# Nanobody edits against a bacterial YhcG N-terminal domain

The site on this bacterial YhcG N-terminal domain-containing protein posed a problem of mixed chemistry. Its helices placed acidic and basic side chains beside hydrophobic ones, so a binder had to cover nonpolar surface without stranding charges. All structures and binding outcomes here were computer predictions, with no assay behind them.

Target sequence: MQIQRQNLYTKVIELLNQARQNVTQTINNAMATAYFEIGRMIIEEEQQGKERAEYGKQILNELSERLVVELGKGFSKRNLEQMRQFYLTYSIAQTVSAQFKLTWSHYLKLMRIKDLNERNFYEIEALKNNWSLRELQRQYDSALYTRLTLSKNKKEILSRCM

Starting nanobody: DVQLVESGGGLVHPGGSLRLSCAASGRTSRTYMMGWFRQAPGKDREFVAAIWFSGDYIYYADSVQGRFTISRDNDKNSVYLQMNSLKPEDTAVYYCAAELKRSSPVIGRVNYYWGRGTQVTVSS

Backbone model:
Amino acid sequence: MQIQRQNLYTKVIELLNQARQNVTQTINNAMATAYFEIGRMIIEEEQQGKERAEYGKQILNELSERLVVELGKGFSKRNLEQMRQFYLTYSIAQTVSAQFKLTWSHYLKLMRIKDLNERNFYEIEALKNNWSLRELQRQYDSALYTRLTLSKNKKEILSRCM
Amino acid sequence: DVQLVESGGGLVHPGGSLRLSCAASGRTSRTYMMGWFRQAPGKDREFVAAIWFSGDYIYYADSVQGRFTISRDNDKNSVYLQMNSLKPEDTAVYYCAAELKRSSPVIGRVNYYWGRGTQVTVSS
């Protein structure tokens, strides 16, 4: 009876933890998707402005001023520029993923990585291992991708020389 | 909906050149990004080049930078890939891709419309 109740408690705790993680990932996806679409809207407006005589206007300054008044902090010109870059960066990603599962801060770090394969590697590892922002930065600073790529290449070279 | 038709593939010797074309038809007023991907036998499809409607944003894969040039003619709803200094490693089926304007937020990153592809073969 006591052992069977402990199995129940473990299963219920696991279920609740999974539910909480799913809620977190759903919130992350909603927010990152919104920032992606804001970035796309900025690009679309810039492209339409080039077709009109309004090319060169300060779209981001005006948008930032309006959004800061309506929604508060988080819509600085710099953050809008990063949303624009987020759209450009992830609209050409090679891996097909249905959702953005990391936080906005994670994607801000990942966008600094110019190599598509390296960026995808760190995104996948951060999600798989539930890395915090600090852990993502630490793993990147320690050049994990480069170390694993060199190790894999040595193994592949040795096998091909047989 | 948008239909993409590639042309200009063929057989060429190493060091040669080819120009690929992709004509878009249908709801082409919604095509904001157009680009090229390629797939060699037994490999995953990989990004080659992309260009946005305005021409201000152009990206290339590292493997083609400096050898390939993407361009766009918005009046003809067409995108072009000039491929110079071709290598055997460039042998692949080249697919045209287009991203359309979305009317609402989409769960996920990008949904492309794809062409059927055109074969490029670089060999002696």
């Amino acid at each position: 009876m006591q052992i069977q109740r402990q199995n129940l408690y473990t299963k219920v705790i696991e279920l609740l933890n999974q539910a909480r993680q799913n809620v977190t990932q759903t919130i992350n996806n909603a927010m990152a998707t919104a920032y992606f679409e804001i970035g796309r809207m900025i690009i679309e407006e810039e492209q339409q402005g080039k077709e009109r005589a309004e090319y060169g206007k300060q779209i981001l300054n005006e948008l930032s001023e309006r959004l800061v008044v309506e929604l508060g902090k988080g819509f600085s010109k710099r953050n809008l520029e990063q949303m624009r870059q987020f759209y450009l960066t992830y609209s050409i990603a090679q891996t097909v993923s249905a959702q953005f599962k990391l936080t906005w801060s994670h994607y801000l770090k990942l966008m600094r990585i110019k190599d598509l394969n390296e960026r995808n590697f760190y995104e996948i590892e951060a999600l798989k291992n539930n890395w915090s922002l600090r852990e993502l930065q630490r793993q990147y600073d320690s050049a994990l991708y480069t170390r694993l790529t060199l190790s894999k290449n040595k193994k592949e070279i040795l096998s091909r020389c047989m | 909906d948008v239909q993409l038709v590639e042309s200009g593939g063929g057989l060429v010797h190493p060091g040669g050149s080819l120009r690929l074309s992709c004509a878009a038809s249908g709801r082409t007023s919604r095509t904001y990004m157009m680009g090229w991907f390629r797939q060699a036998p037994g490999k995953d499809r990989e990004f080659v080049a992309a260009i946005w409607f305005s021409g201000d944003y152009i990206y290339y894969a590292d493997s083609v930078q400096g050898r390939f040039t993407i361009s766009r003619d918005n009046d003809k709803n067409s995108v072009y890939l000039q491929m110079n200094s071709l290598k055997p490693e460039d042998t692949a089926v080249y697919y045209c891709a287009a991203e359309l304007k979305r009317s609402s937020p989409v769960i996920g990153r990008v949904n492309y419309y794809w062409g059927r592809g055109t074969q490029v073969t670089v060999s002696s």

Residues were numbered sequentially along each chain, not by an antibody scheme. Each mutant was made from and compared with the reference, the best design so far, which was initially the starting nanobody. Only edits that entered the reference were carried forward.

## 1. Edits in CDR1 and CDR3

With Tyr32Arg and Glu99Arg, predicted binding was far weaker. Tyr32 had packed against the target's Glu44 and Gln47, and Glu99 had hydrogen-bonded to its Tyr87. The mutant could not be placed reliably; added positive charge near the target's Arg40 may have contributed.

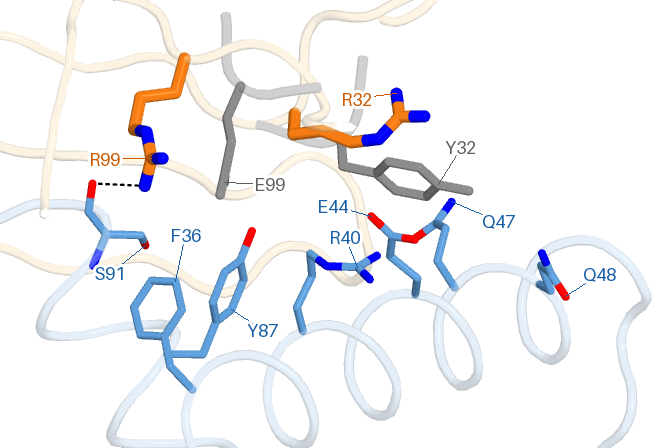
Glu99Arg and Tyr32Arg near target Arg40, Glu44 and Tyr87, with old side chains gray, new ones orange and target residues blue. Here and below, any dashes link polar atoms that lie close in one sampled model; the description keeps to bonds found in a majority of the models.

## 2. Edits in CDR2 and CDR3

Phe53Trp, Val110Trp and Tyr112His scored level with the reference, which stayed. Trp53 added a backbone hydrogen bond to the target's Gln47, Trp110 traded the target's Ser91 for its Val96–Ala98 loop, and His112 kept the bond to that serine's backbone. The extra contacts brought no evident gain.

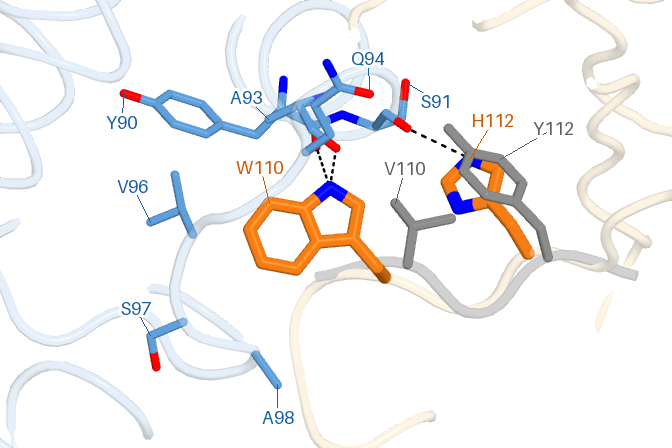
Val110Trp and Tyr112His beside target Ser91 and Val96–Ala98.

## 3. Edits in CDR2 and CDR3

Phe53Ser with Tyr112Trp was inferior by the score. Ser53 replaced packing on the target's Gln47 with a hydrogen bond, while Trp112 still bonded to the target's Ser91 backbone and also touched its Ile92. Losing the ring at position 53 possibly outweighed these additions.

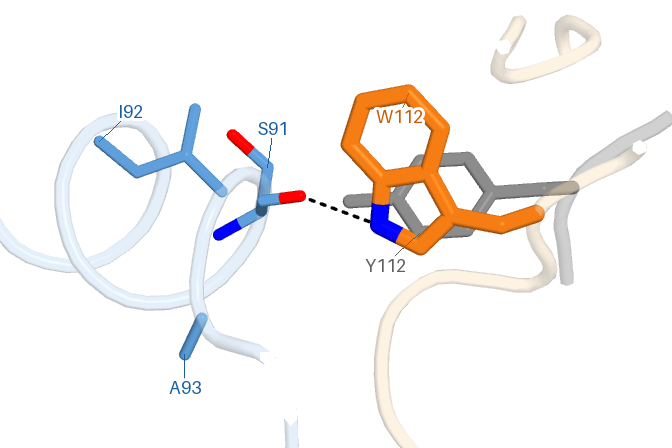
Tyr112Trp beside target Ser91 and Ile92.

## 4. Edits in CDR2

After Asp56Gly and Tyr57Glu, the modelled interaction got weaker, and its geometry was uncertain. Asp56 had formed a salt bridge with the target's Lys50, and Tyr57 had covered its Ile43 and Leu88 while hydrogen-bonding to its Glu46. Either loss could have mattered.

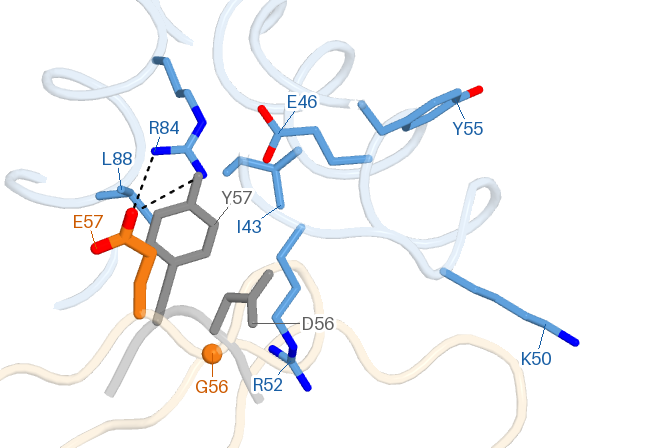
Tyr57Glu and Asp56Gly near target Glu46, Lys50 and Leu88.

## 5. Edits in CDR2 and CDR3

Gly55Arg, Glu99Asp and Arg109Ser made predicted binding stronger, and this mutant became the reference. The nanobody shifted on the target. The shorter Asp99 exchanged the target's Tyr87 for a salt bridge with its Arg40, and binder Tyr32 now bonded to that tyrosine.

Ser109 gave up arginine's salt bridge to the target's Glu123, and its backbone bonded to the target's Arg40. Arg55 only grazed the surface. Better pairing around that target arginine was a plausible cause.

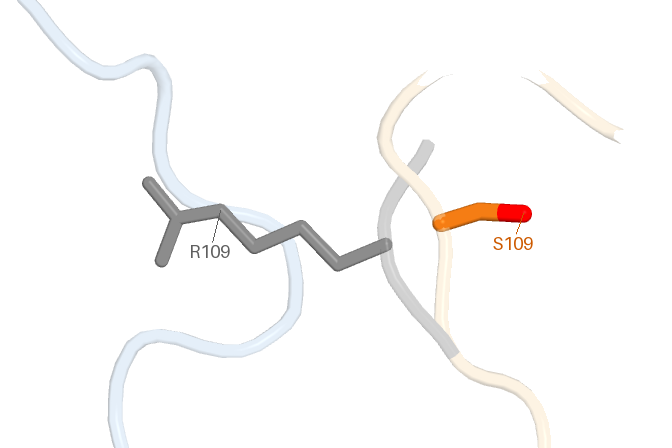
Arg109Ser, with the old binder laid onto the new pose and no target residue close enough to draw.

## 6. Edits in CDR2 and CDR3

Phe53Leu, Lys101His and Gly108Lys scored far below the reference and gave no dependable pose. Phe53 had made only light contact, but Lys101 had rested on the target's Glu44, and Gly108's backbone had bonded to its Glu37. That close approach may have left little room for a side chain.

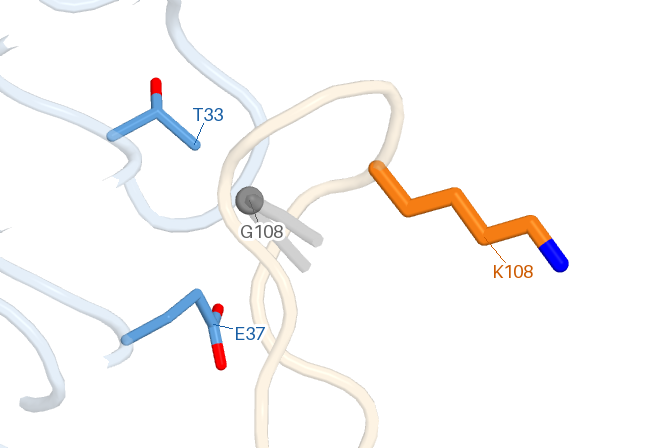
Gly108Lys near target Thr33 and Glu37, laid onto the earlier design's pose.

## 7. Edits in CDR1 and CDR2

The Tyr32Trp, Tyr57Leu mutant was expected to be a much weaker binder, and its placement was unresolved. Tyr32 had hydrogen-bonded to the target's Arg40 and Tyr87, and Tyr57 to its Glu46 and Arg84. Both replacements offered hydrophobic surface but lacked the hydroxyl.

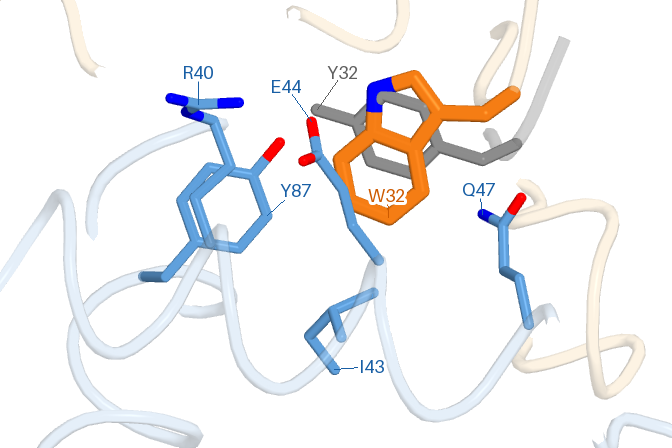
Tyr32Trp near target Arg40, Ile43 and Tyr87.

## 8. Edits in CDR2 and CDR3

Ser54Val and Ser109Arg weakened predicted binding. Val54 packed on the target's Ile43 and Glu46, whereas serine had touched its Glu46 and Gln47. Arg109 regained the target's Glu123, but backbone bonds from positions 108 and 109 to the target's Glu37 and Arg40 disappeared. Arginine seemed to draw CDR3 off that helix.

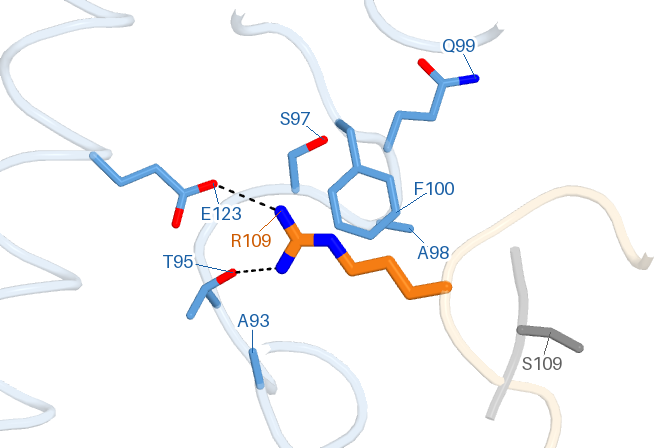
Ser109Arg near target Thr95, Phe100 and Glu123.

## 9. Edits in CDR2 and CDR3

Trp52Leu, Arg55His and Gly108Tyr proved far inferior by the score, with no trustworthy complex. Trp52 had spanned the target's Ile43, Tyr87, Leu88 and Ile92, while Arg55 had hardly engaged. Reduced hydrophobic cover and crowding at position 108 were both possible causes.

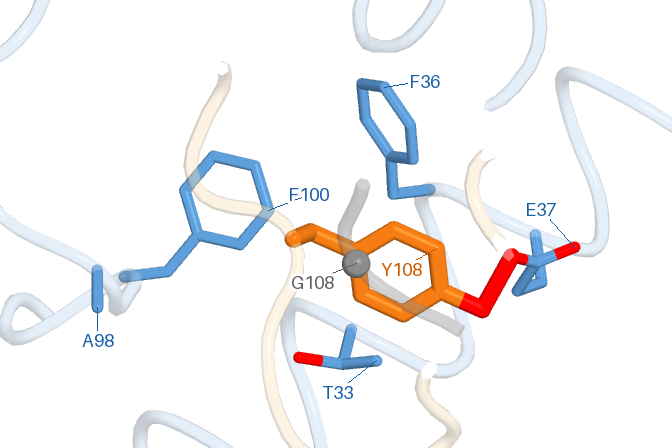
Gly108Tyr near target Phe36, Glu37 and Ala98.

## 10. Edits in CDR3

With Ile107Leu and Ser109Glu, the modelled interaction got stronger, giving a new reference. Leu107 stayed against the target's Glu37 but left its Thr33, and Glu109 preserved the backbone bond to its Arg40. The acid formed no salt bridge and binder Tyr32 lost some packing, so contacts did not explain the gain.

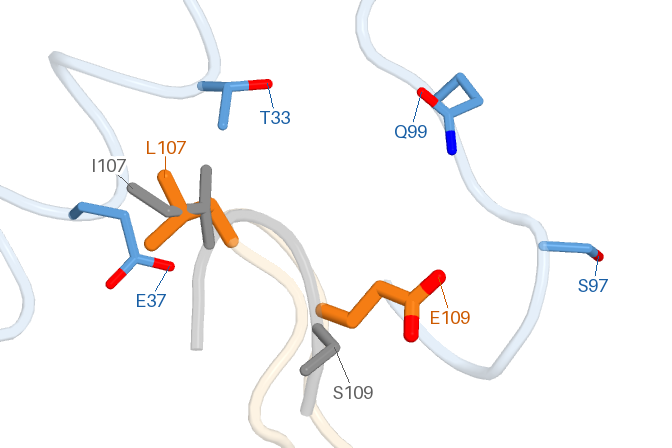
Ser109Glu and Ile107Leu near target Thr33, Glu37 and Ser97.

## 11. Edits in CDR1 and CDR3

Tyr32Met and Val106Asn left predicted binding essentially unchanged and were not kept. Flexible Met32 lay against the target's Arg40, Ile43, Glu44 and Tyr87, a wider patch than tyrosine had covered in the reference. Asn106 lost valine's faint contact, and Glu109 lost its backbone bond, perhaps offsetting that packing.

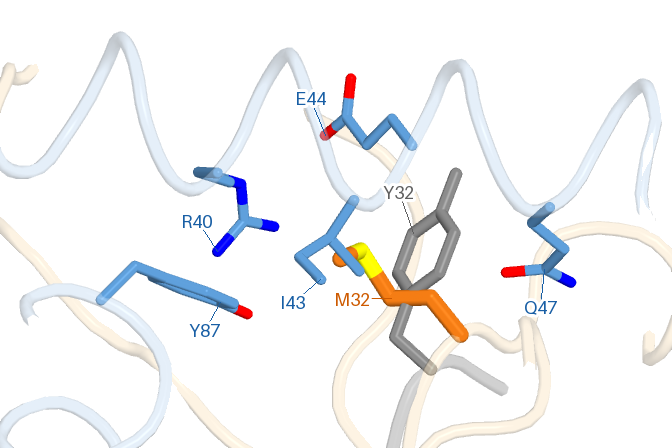
Tyr32Met among target Arg40, Ile43, Glu44 and Tyr87.

## 12. Edits in all three CDRs

Arg30Tyr, Tyr57Phe and Tyr112Leu scored below the reference. Tyr30 made new hydrogen bonds to the target's Glu44 and Gln47. However, Phe57 kept its packing without bonding to the target's Glu46, and Leu112 no longer bonded to the target's Ser91. Binder Tyr59 also lost contacts, so the costs apparently dominated.

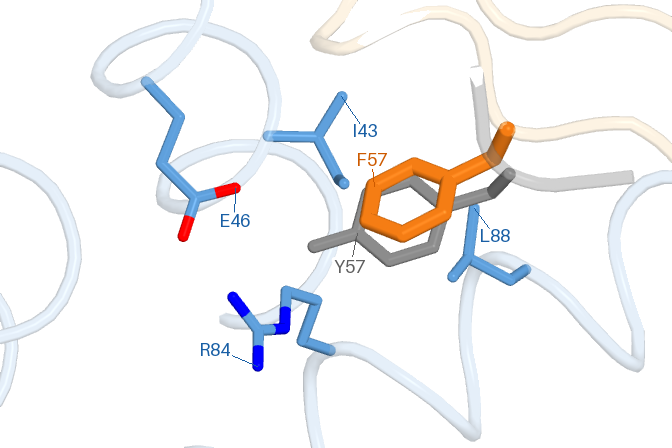
Tyr57Phe beside target Ile43, Glu46 and Leu88.

## 13. Edits in CDR2 and CDR3

For Tyr59Gln, Gly108Ser and Val110Ile, predicted binding was much weaker. Gln59 bonded to the target's Leu88 backbone but lost tyrosine's packing there and its bond to the target's Gln85. Ile110 retained the target's Phe36 but left its Ser91. Ser108 and Glu109 both lacked the reference's backbone bonds, suggesting that even a small side chain at 108 disturbed the loop.

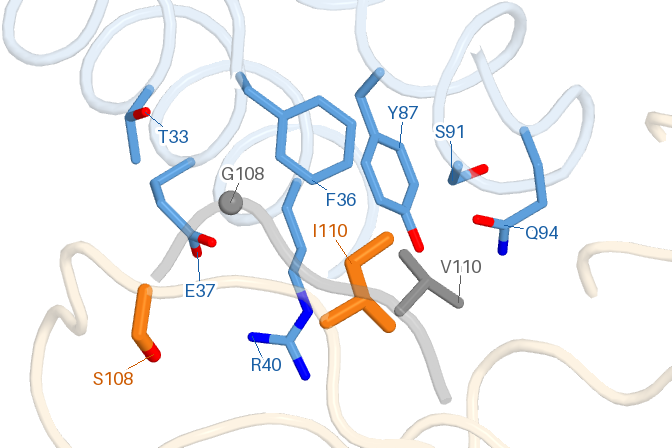
Val110Ile and Gly108Ser near target Thr33, Phe36 and Glu37.

## 14. Edits in CDR2 and CDR3

Arg55Lys with Leu107Thr scored far below the reference, and no convincing pose emerged. By now Arg55 had formed a salt bridge with the target's Glu46, and Leu107 had packed on its Glu37. Lysine kept the charge without arginine's broad hydrogen-bonding head, and threonine offered less packing surface; either could have been responsible.

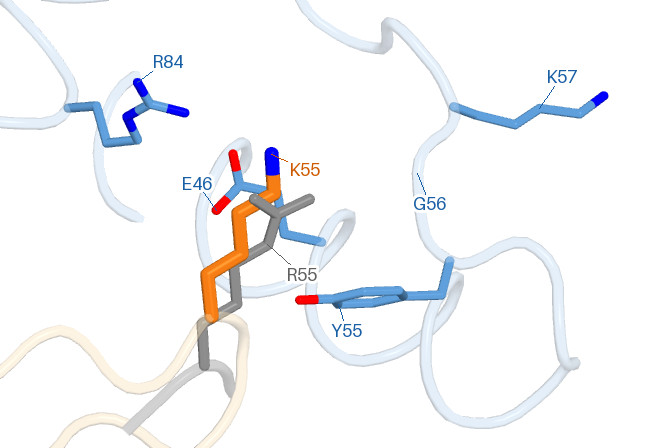
Arg55Lys near target Glu46 and Arg84.

## 15. Edits in CDR2 and CDR3

Tyr57Asp with Leu100Glu was superior by the score and became the reference. Asp57 gave up the target's Ile43 and Glu46, stayed on its Leu88 and formed a salt bridge with its Arg84. Binder Ser54 gained hydrogen bonds to the target's Glu46 and Arg84.

Position 100 made no lasting contact before or after, so this polar network was the likelier cause. Glutamate at 57 had scored worse in mutant 4, but it was longer, came with Asp56Gly and preceded the shift in pose.

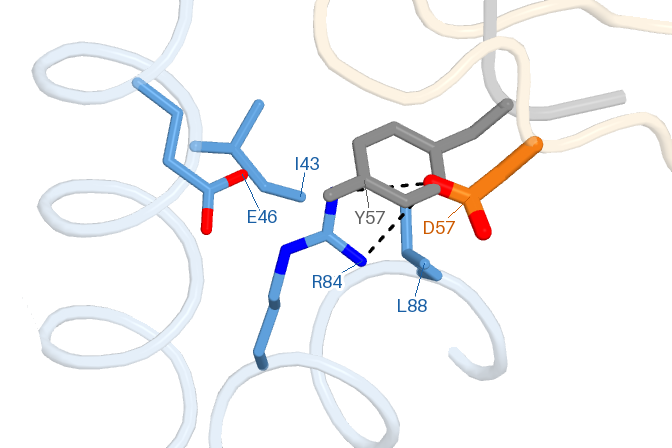
Tyr57Asp near target Glu46, Arg84 and Leu88.

## 16. Edits in CDR2

Phe53Trp and Arg55Asp made the modelled interaction far weaker and left the pose undetermined. Phe53's backbone had bonded to the target's Lys50, and Arg55 had bridged its Glu46 and Glu81. An acid facing those two acids was the likelier problem, since Trp53 had appeared without net cost in mutant 2.

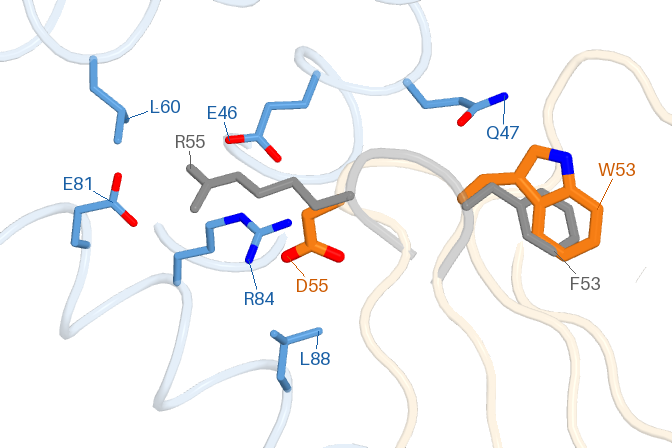
Arg55Asp and Phe53Trp near target Glu46, Gln47 and Glu81, laid onto the earlier design's pose.

## 17. Edits in CDR2 and CDR3

The mutant carrying Arg55Ser, Leu107Val and Glu109Ile was expected to bind far more weakly. Val107 and Ile109 preserved their predecessors' contacts. Ser55 lost both salt bridges, and the hydrogen bonds from binder Phe53 and Ser54 vanished too, pointing to CDR2 as the probable cause.

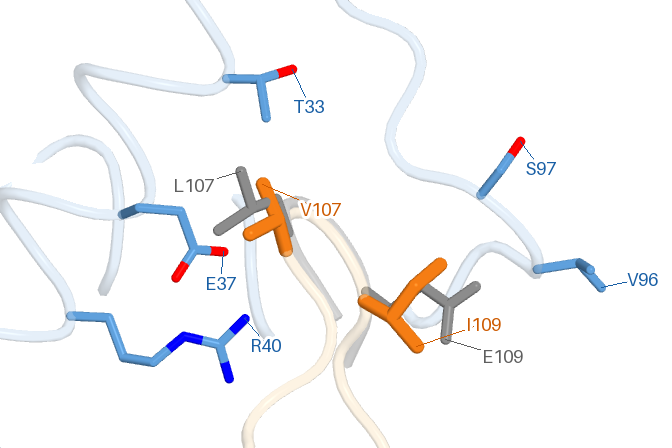
Glu109Ile and Leu107Val near target Glu37, Arg40 and Ser97.

## What the predictions favored

Mutant 15 was the best design, scoring far above the start with a confidently modelled interface. It carried Gly55Arg, Tyr57Asp, Glu99Asp, Leu100Glu, Ile107Leu and Arg109Glu.

Final nanobody: DVQLVESGGGLVHPGGSLRLSCAASGRTSRTYMMGWFRQAPGKDREFVAAIWFSRDDIYYADSVQGRFTISRDNDKNSVYLQMNSLKPEDTAVYYCAADEKRSSPVLGEVNYYWGRGTQVTVSS

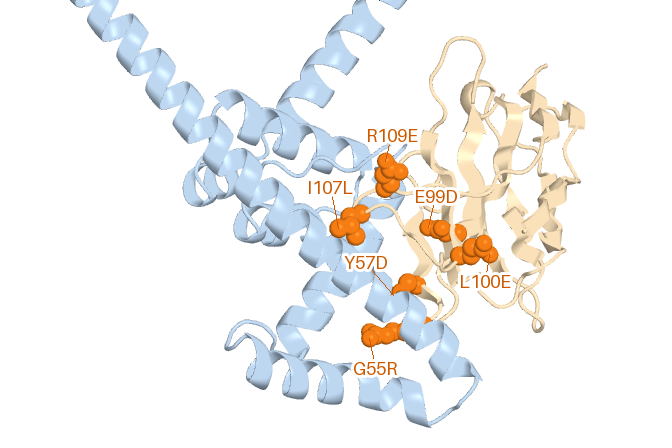
The final complex, with the target pale blue, the binder pale orange and side chains differing from the start as orange spheres.

The predictions favored aromatic cover of the target's Tyr87, Leu88 and Ile92, supplied by binder Trp52 and Tyr59 with help from Phe47. Beside that patch they favored matched polar groups: Arg55 for the target's Glu46 and Glu81, and Asp57 and Ser54 for its Arg84. Position 32 accommodated tyrosine or methionine against the target's Ile43 and Glu44.

In CDR3, the preferred designs had leucine at 107, glycine at 108 and glutamate at 109, with backbone bonds to the target's Glu37 and Arg40. A hydrogen-bond donor at 112 suited the target's Ser91 backbone.

Edits always came in groups, so single-position lessons remained inferences. The predictions argued against replacing Arg55, adding any of the tested side chains at 108, restoring Arg109, putting arginine or tryptophan at 32, or shrinking the rings at 52 and 59.